# Designing a minibinder for a YokE-like PH domain

The target is a YokE-like PH domain-containing protein from Actinomycetota, possibly just one domain of it.

Target sequence: MEYDDGLIACASDELVIRRYSLLLRPRRIAYAEIRRVTKVQLRGLQKWRIWGGDVRHWFNFDARRPDKQVALVLDVGKHVKPTITPDDPQHVVDVLRRHGIEVSEPA

The binder is a helical miniprotein of 94 residues.

Starting sequence: NELEKIKAWLAILEEALEDLEENPDITKDTLKEAFKVLEEFASETGLPDEEIRSLFKQMKRVNGTDPSAKKKFRKIVKVMIRKLKEMIARLEAQ

Computed backbone of the complex, before any changes:
């Protein structure tokens, strides 16, 4: 386990997002499925939520999200983009980059 | 746009059906919290009709000892999926 903050985990071959689905089930996304990641300020997203989403973003359930600043938006080639706020976003970014994933920074 | 939002919710609901099949120990509290999310979505999209309102009323009456909570939630999800598919067909025909 290269990273694990209780909700977001970086395993050997996959990203694990706990409490993700409508029924709060985890989602496992192989690093190979991630097309790109965008690092943004959470407050820069007009419709961020503790859980759920809109047309562009679906947030896992994180009761501490109001205290977070940085979000990672995952492009997995589908209509809905999983959106997460790890406790240590730079550590997750470093892991994703080591697995060949492009991570875009805000301007 | 509205069409992309409806398609995204269709995908979320279809995943929920899979979760119900694969995870028999999903708690009633989880189902009740998920139901609140479905109510908000239905209200925002203008989805409620008499069928959905009746099912929502039945689900609101579920308490912690009701063994039919999962069955009622599954029915709601199936009906919502059908109605979202109908909405998609209408919007794409325009």
């Amino acid at each position: 386990m290269e990273y694990d903050d209780g909700l977001i985990a970086c395993a050997s071959d996959e990203l694990v997002i706990r409490r993700y689905s409508l029924l709060l089930r985890p989602r496992r996304i192989a690093y190979a499925e991630i097309r790109r990641v965008t690092k943004v300020q959470l407050r820069g997203l007009q419709k961020w939520r503790i859980w759920g989403g809109d047309v562009r973003h679906w947030f896992n359930f994180d009761a501490r999200r109001p205290d977070k600043q940085v979000a990672l938006v995952l492009d997995v080639g589908k209509h809905v983009k999983p959106t997460i706020t790890p406790d240590d976003p730079q550590h997750v970014v470093d892991v994703l980059r080591r697995h060949g994933i492009e991570v875009s920074e805000p301007a | 746009n509205e069409l992309e939002k409806i398609k995204a919710w269709l995908a979320i609901l279809e995943e929920a059906l899979e979760d119900l099949e694969e995870n028999p120990d999903i708690t009633k509290d989880t189902l009740k919290e998920a139901f609140k999310v479905l109510e908000e979505f239905a209200s925002e999209t203008g989805l409620p009709d008499e069928e959905i309102r009746s099912l929502f009323k039945q689900m609101k009456r579920v308490n912690g000892t009701d063994p039919s909570a999962k069955k009622k939630f599954r029915k709601i999800v199936k009906v919502m999926i059908r109605k979202l598919k109908e909405m998609i067909a209408r919007l794409e025909a325009q």

The target's site includes a loop with three consecutive leucines, L22, L23 and L24, flanked by R19 and R25. Its W51, V55, W58 and F61 add hydrophobic surface, and another loop contributes K78, H79 and V80. The starting binder meets the target mainly through helices 1 and 2.

All structures here are predicted, and every verdict on binding is computed from them rather than measured. Each step changes the running best, the top design up to that point.

## Step 1

Does changing K to L at position 5 and F to T at position 73 hurt binding? Yes, predicted binding suffers greatly. Binder K5 in helix 1 lies against target V55, and binder F73 in helix 4 against target L23. The variant cannot be placed reliably. Losing aromatic cover for a leucine may matter, but neither change is tested alone.

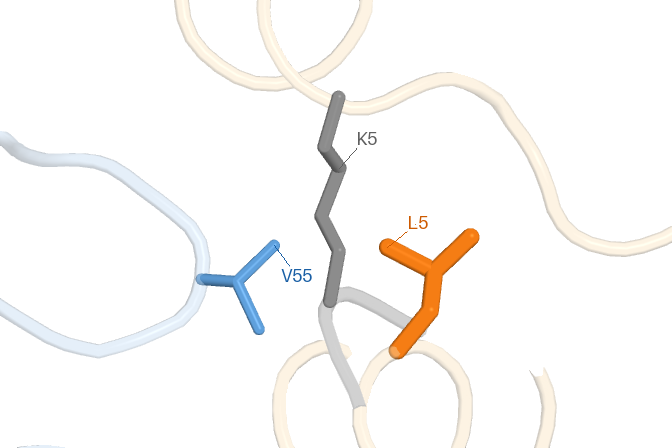
K to L at position 5 near target V55, with the old side chain gray, the new one orange and target residues blue. Only one of the repeated predictions is pictured each time, with dashes for its possible hydrogen bonds; the description keeps to bonds found in a majority of the models.

## Step 2

Does E to K at position 33 weaken the interaction? Yes, the modelled interaction is far weaker. Binder E33 in helix 2 only grazes target W51, yet no dependable binding arrangement emerges with lysine. That contact explains little, though a positive charge may be unwelcome near the target's arginines.

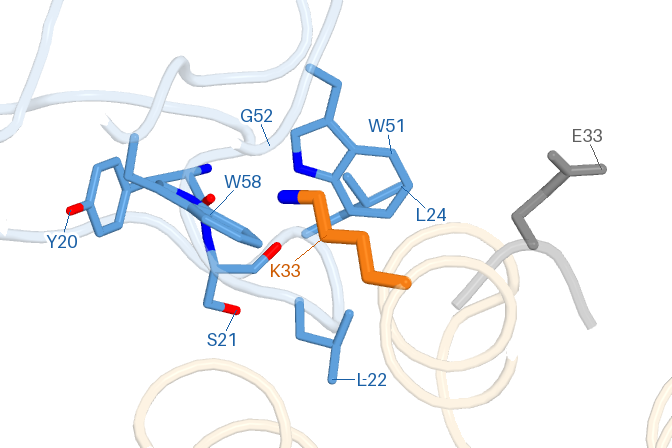
E to K at position 33, overlaid on the earlier pose near target L22, L24 and W51.

## Step 3

Can N to Y at position 23 with T to E at position 30 be regarded as beneficial? Yes, predicted binding improves, and the pair enters the running best. In the binder's loop, Y23 rests against target R25 but lacks the hydrogen bond that N23 makes. Position 30 in helix 2 trades contact with target L23 and L24 for a salt bridge to that same arginine, a plausible source of the gain.

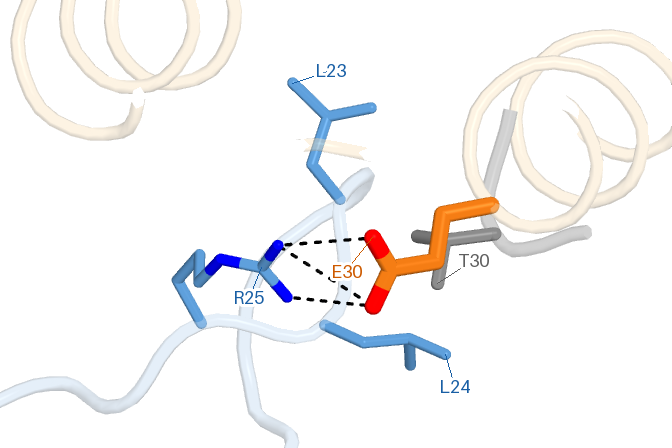
T to E at position 30 with target L23, L24 and R25.

## Step 4

Does changing E to L at position 4 and I to A at position 12 hurt binding? Yes, the predicted loss is large. In helix 1, binder E4 only brushes target R56 and H79, while binder I12 nestles against target W58 and V80. The variant finds no convincing fit. Alanine may leave a hydrophobic gap, although either change could be responsible.

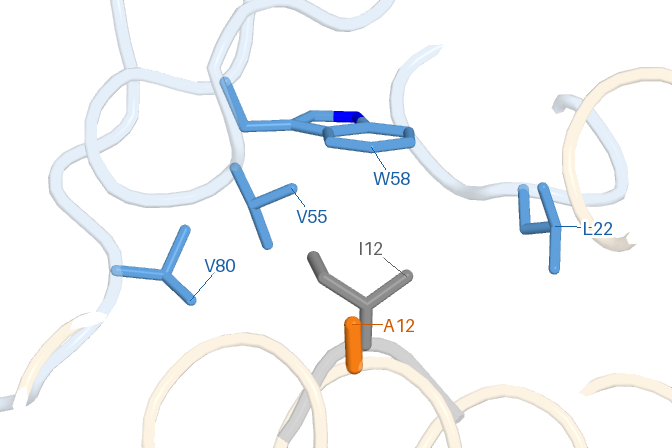
I to A at position 12, overlaid on the earlier pose near target L22, W58 and V80.

## Step 5

Does changing W to Y at position 9 and Y to V at position 23 weaken the interaction? Yes, it is predicted to weaken. Binder position 9 still meets target V55, and position 23 still meets target R25. The partners are the same, so perhaps the smaller side chains cover them less well.

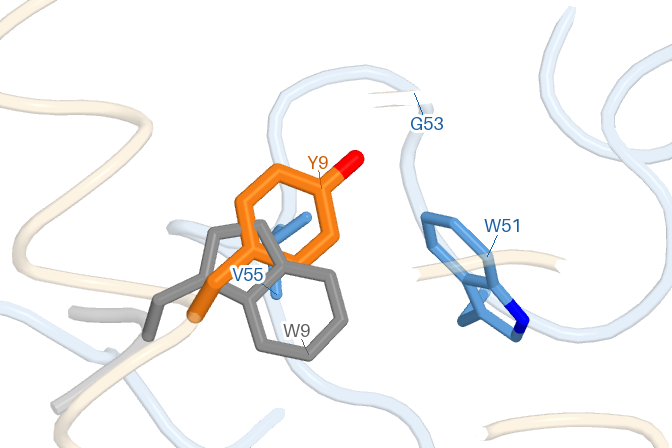
W to Y at position 9 with target W51, G53 and V55.

## Step 6

Can E to T at position 30 be considered beneficial? No, it is detrimental to predicted binding. Threonine regains target L23 and L24 but gives up the salt bridge to target R25, and helix 1 loses contacts with target V55 and S21. This reversal isolates part of step 3 and supports keeping glutamate, probably for its charge pairing.

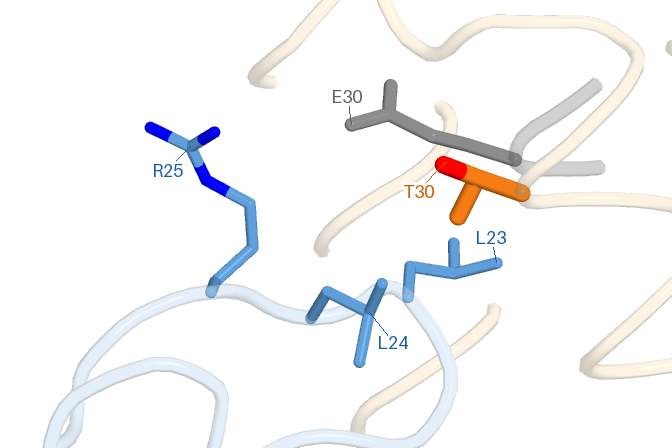
E to T at position 30 with target L23, L24 and R25.

## Step 7

Does changing K to H at position 5 and L to W at position 38 hurt binding? Yes, computed binding falls sharply, with no trustworthy placement on the target. Binder K5 has no lasting partner in the running best, whereas L38 in helix 2 sits against target L22. Tryptophan may be too bulky there, but the two effects cannot be separated.

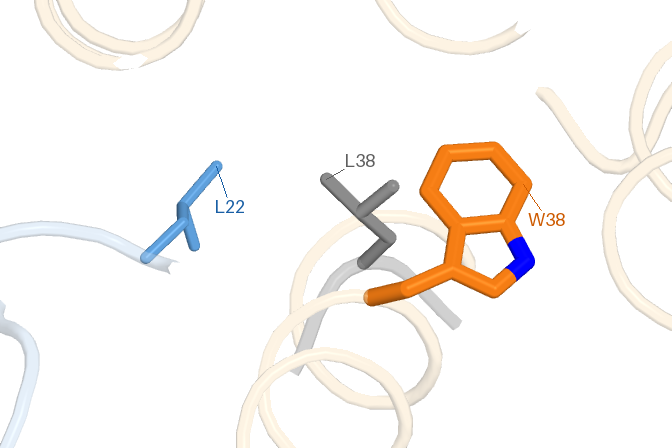
L to W at position 38 beside target L22.

## Step 8

Does changing E to L at position 4 and P to A at position 67 weaken the interaction? Yes, the predicted weakening is large. Binder position 4 goes from skimming target R56 and H79 to skimming V55 and H79, and loop position 67 has no regular partner either way. Salt bridges appear elsewhere, while binder W9 leaves target V55. These shifts do not readily explain so large a drop.

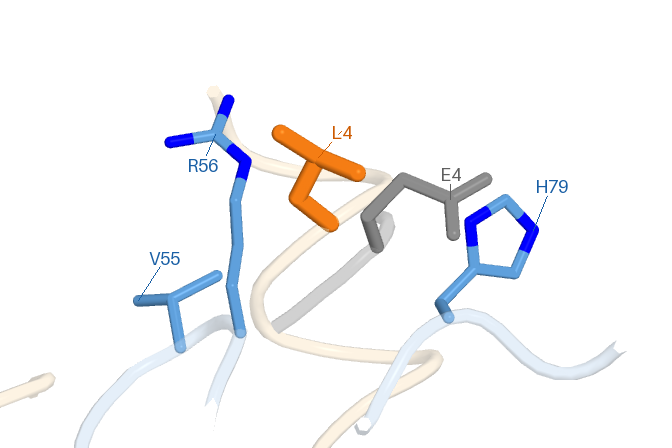
E to L at position 4 with target V55, R56 and H79.

## Step 9

Can A to Y at position 11 with I to D at position 12 be regarded as beneficial? No, the pair is predicted to be highly detrimental. Binder A11 scarcely reaches target V80, while binder I12 lies against target W58 and V80. No reliable complex emerges for the variant. Burying aspartate against that nonpolar surface is probably costly, though the larger tyrosine may contribute.

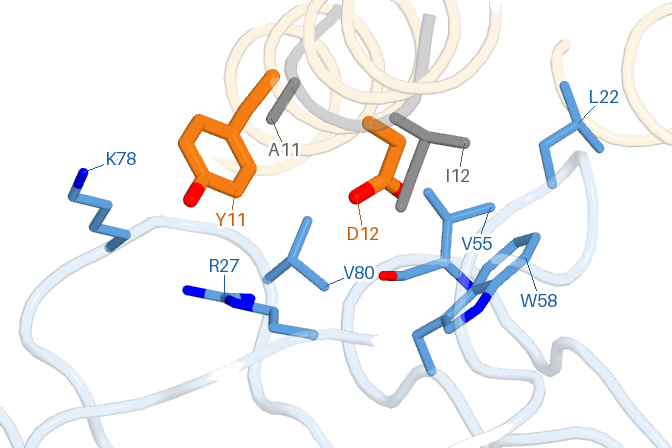
I to D at position 12 and A to Y at position 11, overlaid on the earlier pose near target W58, K78 and V80.

## Step 10

Does changing L to V at position 20 and D to V at position 25 hurt binding? Yes, expected binding is much poorer. Binder position 20 in helix 1 nearly loses its hold on target L23. Loop position 25 goes from faint contact with target R25 to a backbone hydrogen bond with it. Valine's shorter reach at position 20 may outweigh this and other new contacts.

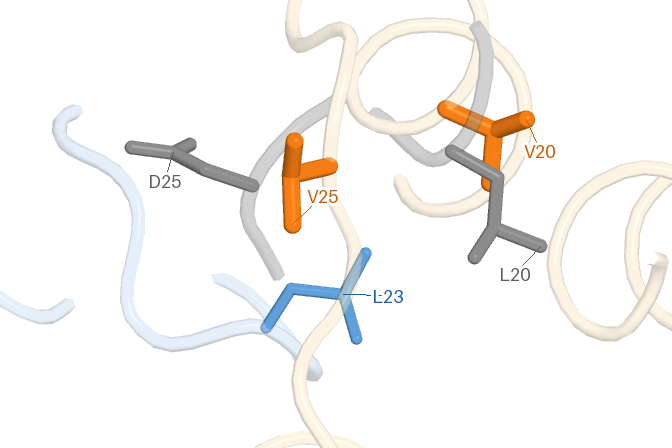
L to V at position 20 and D to V at position 25, with target L23.

## Step 11

Does changing L to K at position 13 and E to M at position 15 weaken the interaction? Yes, the computed interaction is far weaker. Binder position 13 loses its light touch on target L22, while position 15 keeps target Y20 and S21 and adds R27. The contacts leave the loss unexplained, although lysine might disturb how helix 1 packs within the binder.

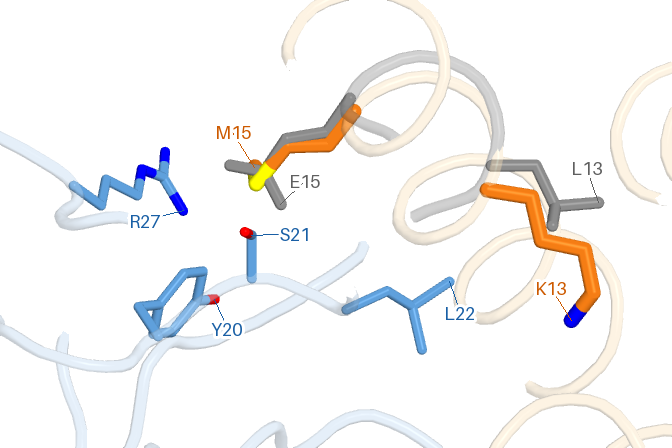
E to M at position 15 and L to K at position 13, with target Y20, S21, L22 and R27.

## Step 12

Can T to V at position 45 be counted as beneficial? No, it is essentially inconsequential for predicted binding and is not kept. Neither side chain at this loop position contacts the target consistently. A salt bridge appears between binder D25 and target R25 without evident benefit.

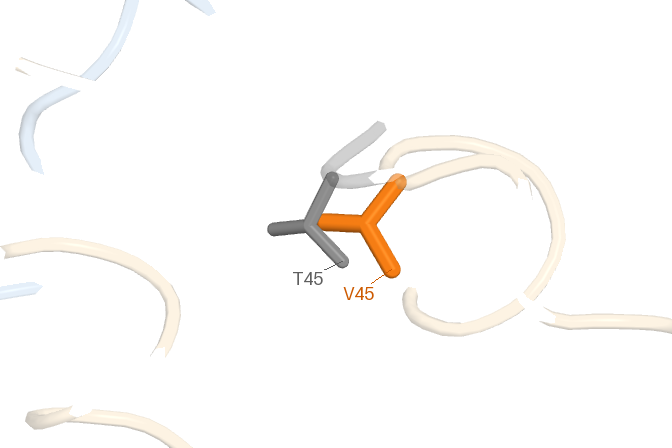
T to V at position 45, with no target residue close enough to draw.

## Step 13

Does F to Q at position 41 hurt binding? No, it helps in the prediction and joins the running best. Binder F41 in helix 2 leans on target W58, whereas glutamine lightly touches target I50, W51 and F61. Binder E33 gains a salt bridge to target R19, and binder Y23 reaches target P26, while some contacts with target S21 and L23 disappear. Removing the ring seems to let the binder settle differently.

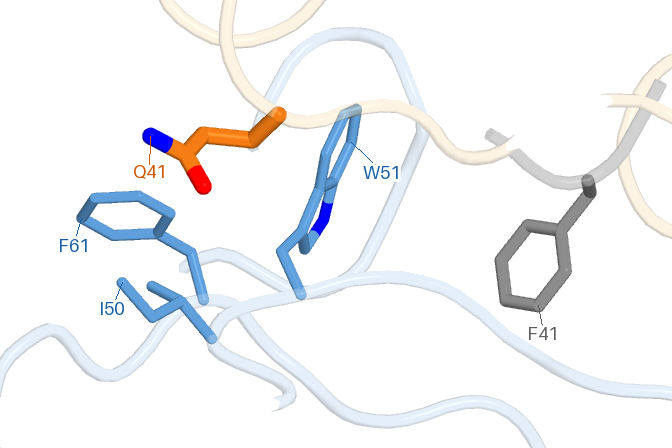
F to Q at position 41 near target I50, W51 and F61, with the old binder overlaid on the new pose.

## Step 14

Does changing A to E at position 11 and T to V at position 45 weaken the interaction? No, the modelled interaction tightens, and both changes are carried forward. Where alanine hardly meets target V80, binder E11 lies along target K78, H79 and V80 and hydrogen bonds to the backbone of the latter two. Binder V45 now grazes target V55. Since valine alone does little in step 12, glutamate is the likelier contributor.

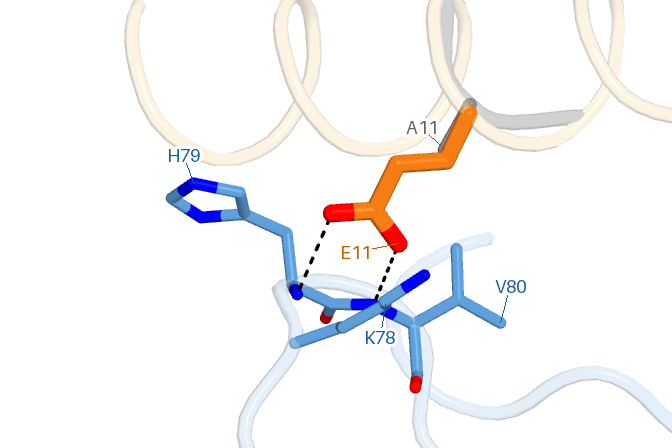
A to E at position 11 with target K78, H79 and V80.

## Step 15

Can E to K at position 86 be regarded as beneficial? No, it is strongly detrimental to predicted binding. This helix 4 position has no persistent target contact before or after, yet the interface shifts, and binder E33 loses its salt bridge to target R19. The charge reversal may act indirectly on this arginine-bearing site.

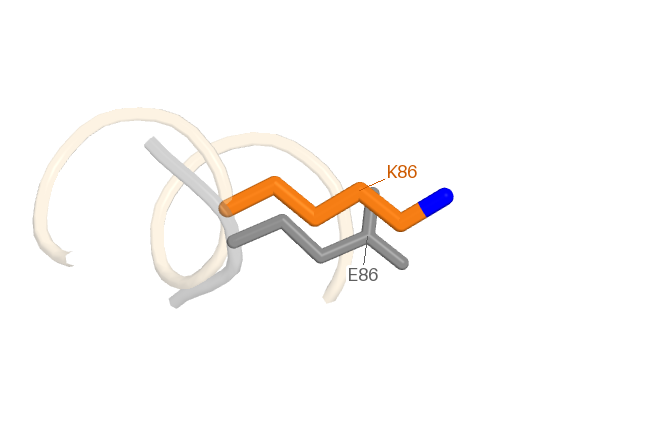
E to K at position 86, with no target residue close enough to draw.

## Step 16

Does changing A to F at position 34 and V to L at position 37 hurt binding? Yes, predicted binding drops steeply. In helix 2, binder position 34 moves from target L23 and L24 to L22. Position 37 keeps target W51 but exchanges L24 and F61 for W58. The binder's loop also loses contacts with target R25 and P26, suggesting that the added bulk displaces a close fit.

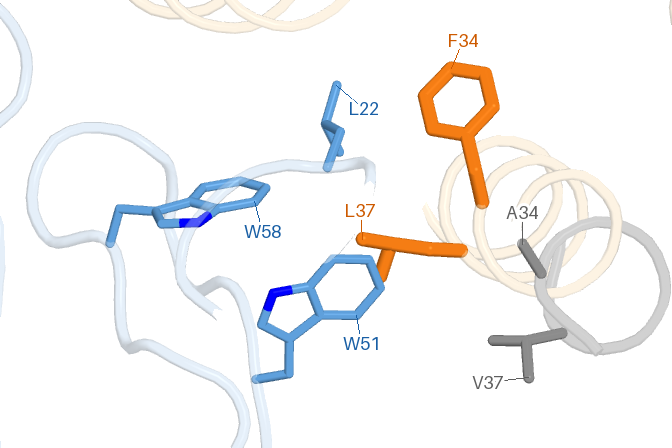
V to L at position 37 and A to F at position 34 near target L22, W51 and W58, with the old binder overlaid on the new pose.

## The resulting design

The overall best comes from step 14, with a confidently modelled interface and far better predicted binding than the start. It carries A to E at position 11, N to Y at position 23, T to E at position 30, F to Q at position 41 and T to V at position 45.

Final sequence: NELEKIKAWLEILEEALEDLEEYPDITKDELKEAFKVLEEQASEVGLPDEEIRSLFKQMKRVNGTDPSAKKKFRKIVKVMIRKLKEMIARLEAQ

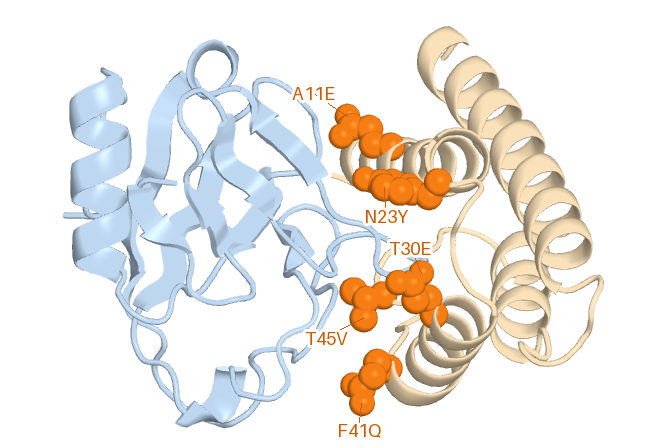
The final complex, with the target pale blue, the binder pale orange and side chains that differ from the start as orange spheres.

## What this target wants

The predictions favor a snug hydrophobic center. Binder I12, A16, L20, A34, V37, L38 and F73 together cover the target's three leucines and its W51, W58 and F61. Nearby, at binder position 41, glutamine is preferred to phenylalanine.

Around that center they favor well-placed glutamates: binder E30 pairs with target R25, binder E33 with target R19, and binder E11 with the backbone of target H79 and V80. Binder Y23 adds an aromatic side chain against target R25 and P26, although its contribution is never isolated.

The predictions argue against lysine at binder positions 33 and 86. With less certainty, because the changes come in pairs, they also disfavor leucine at position 4, a small or charged residue at 12, smaller side chains at 20 and 73, and extra bulk at 34, 37 and 38.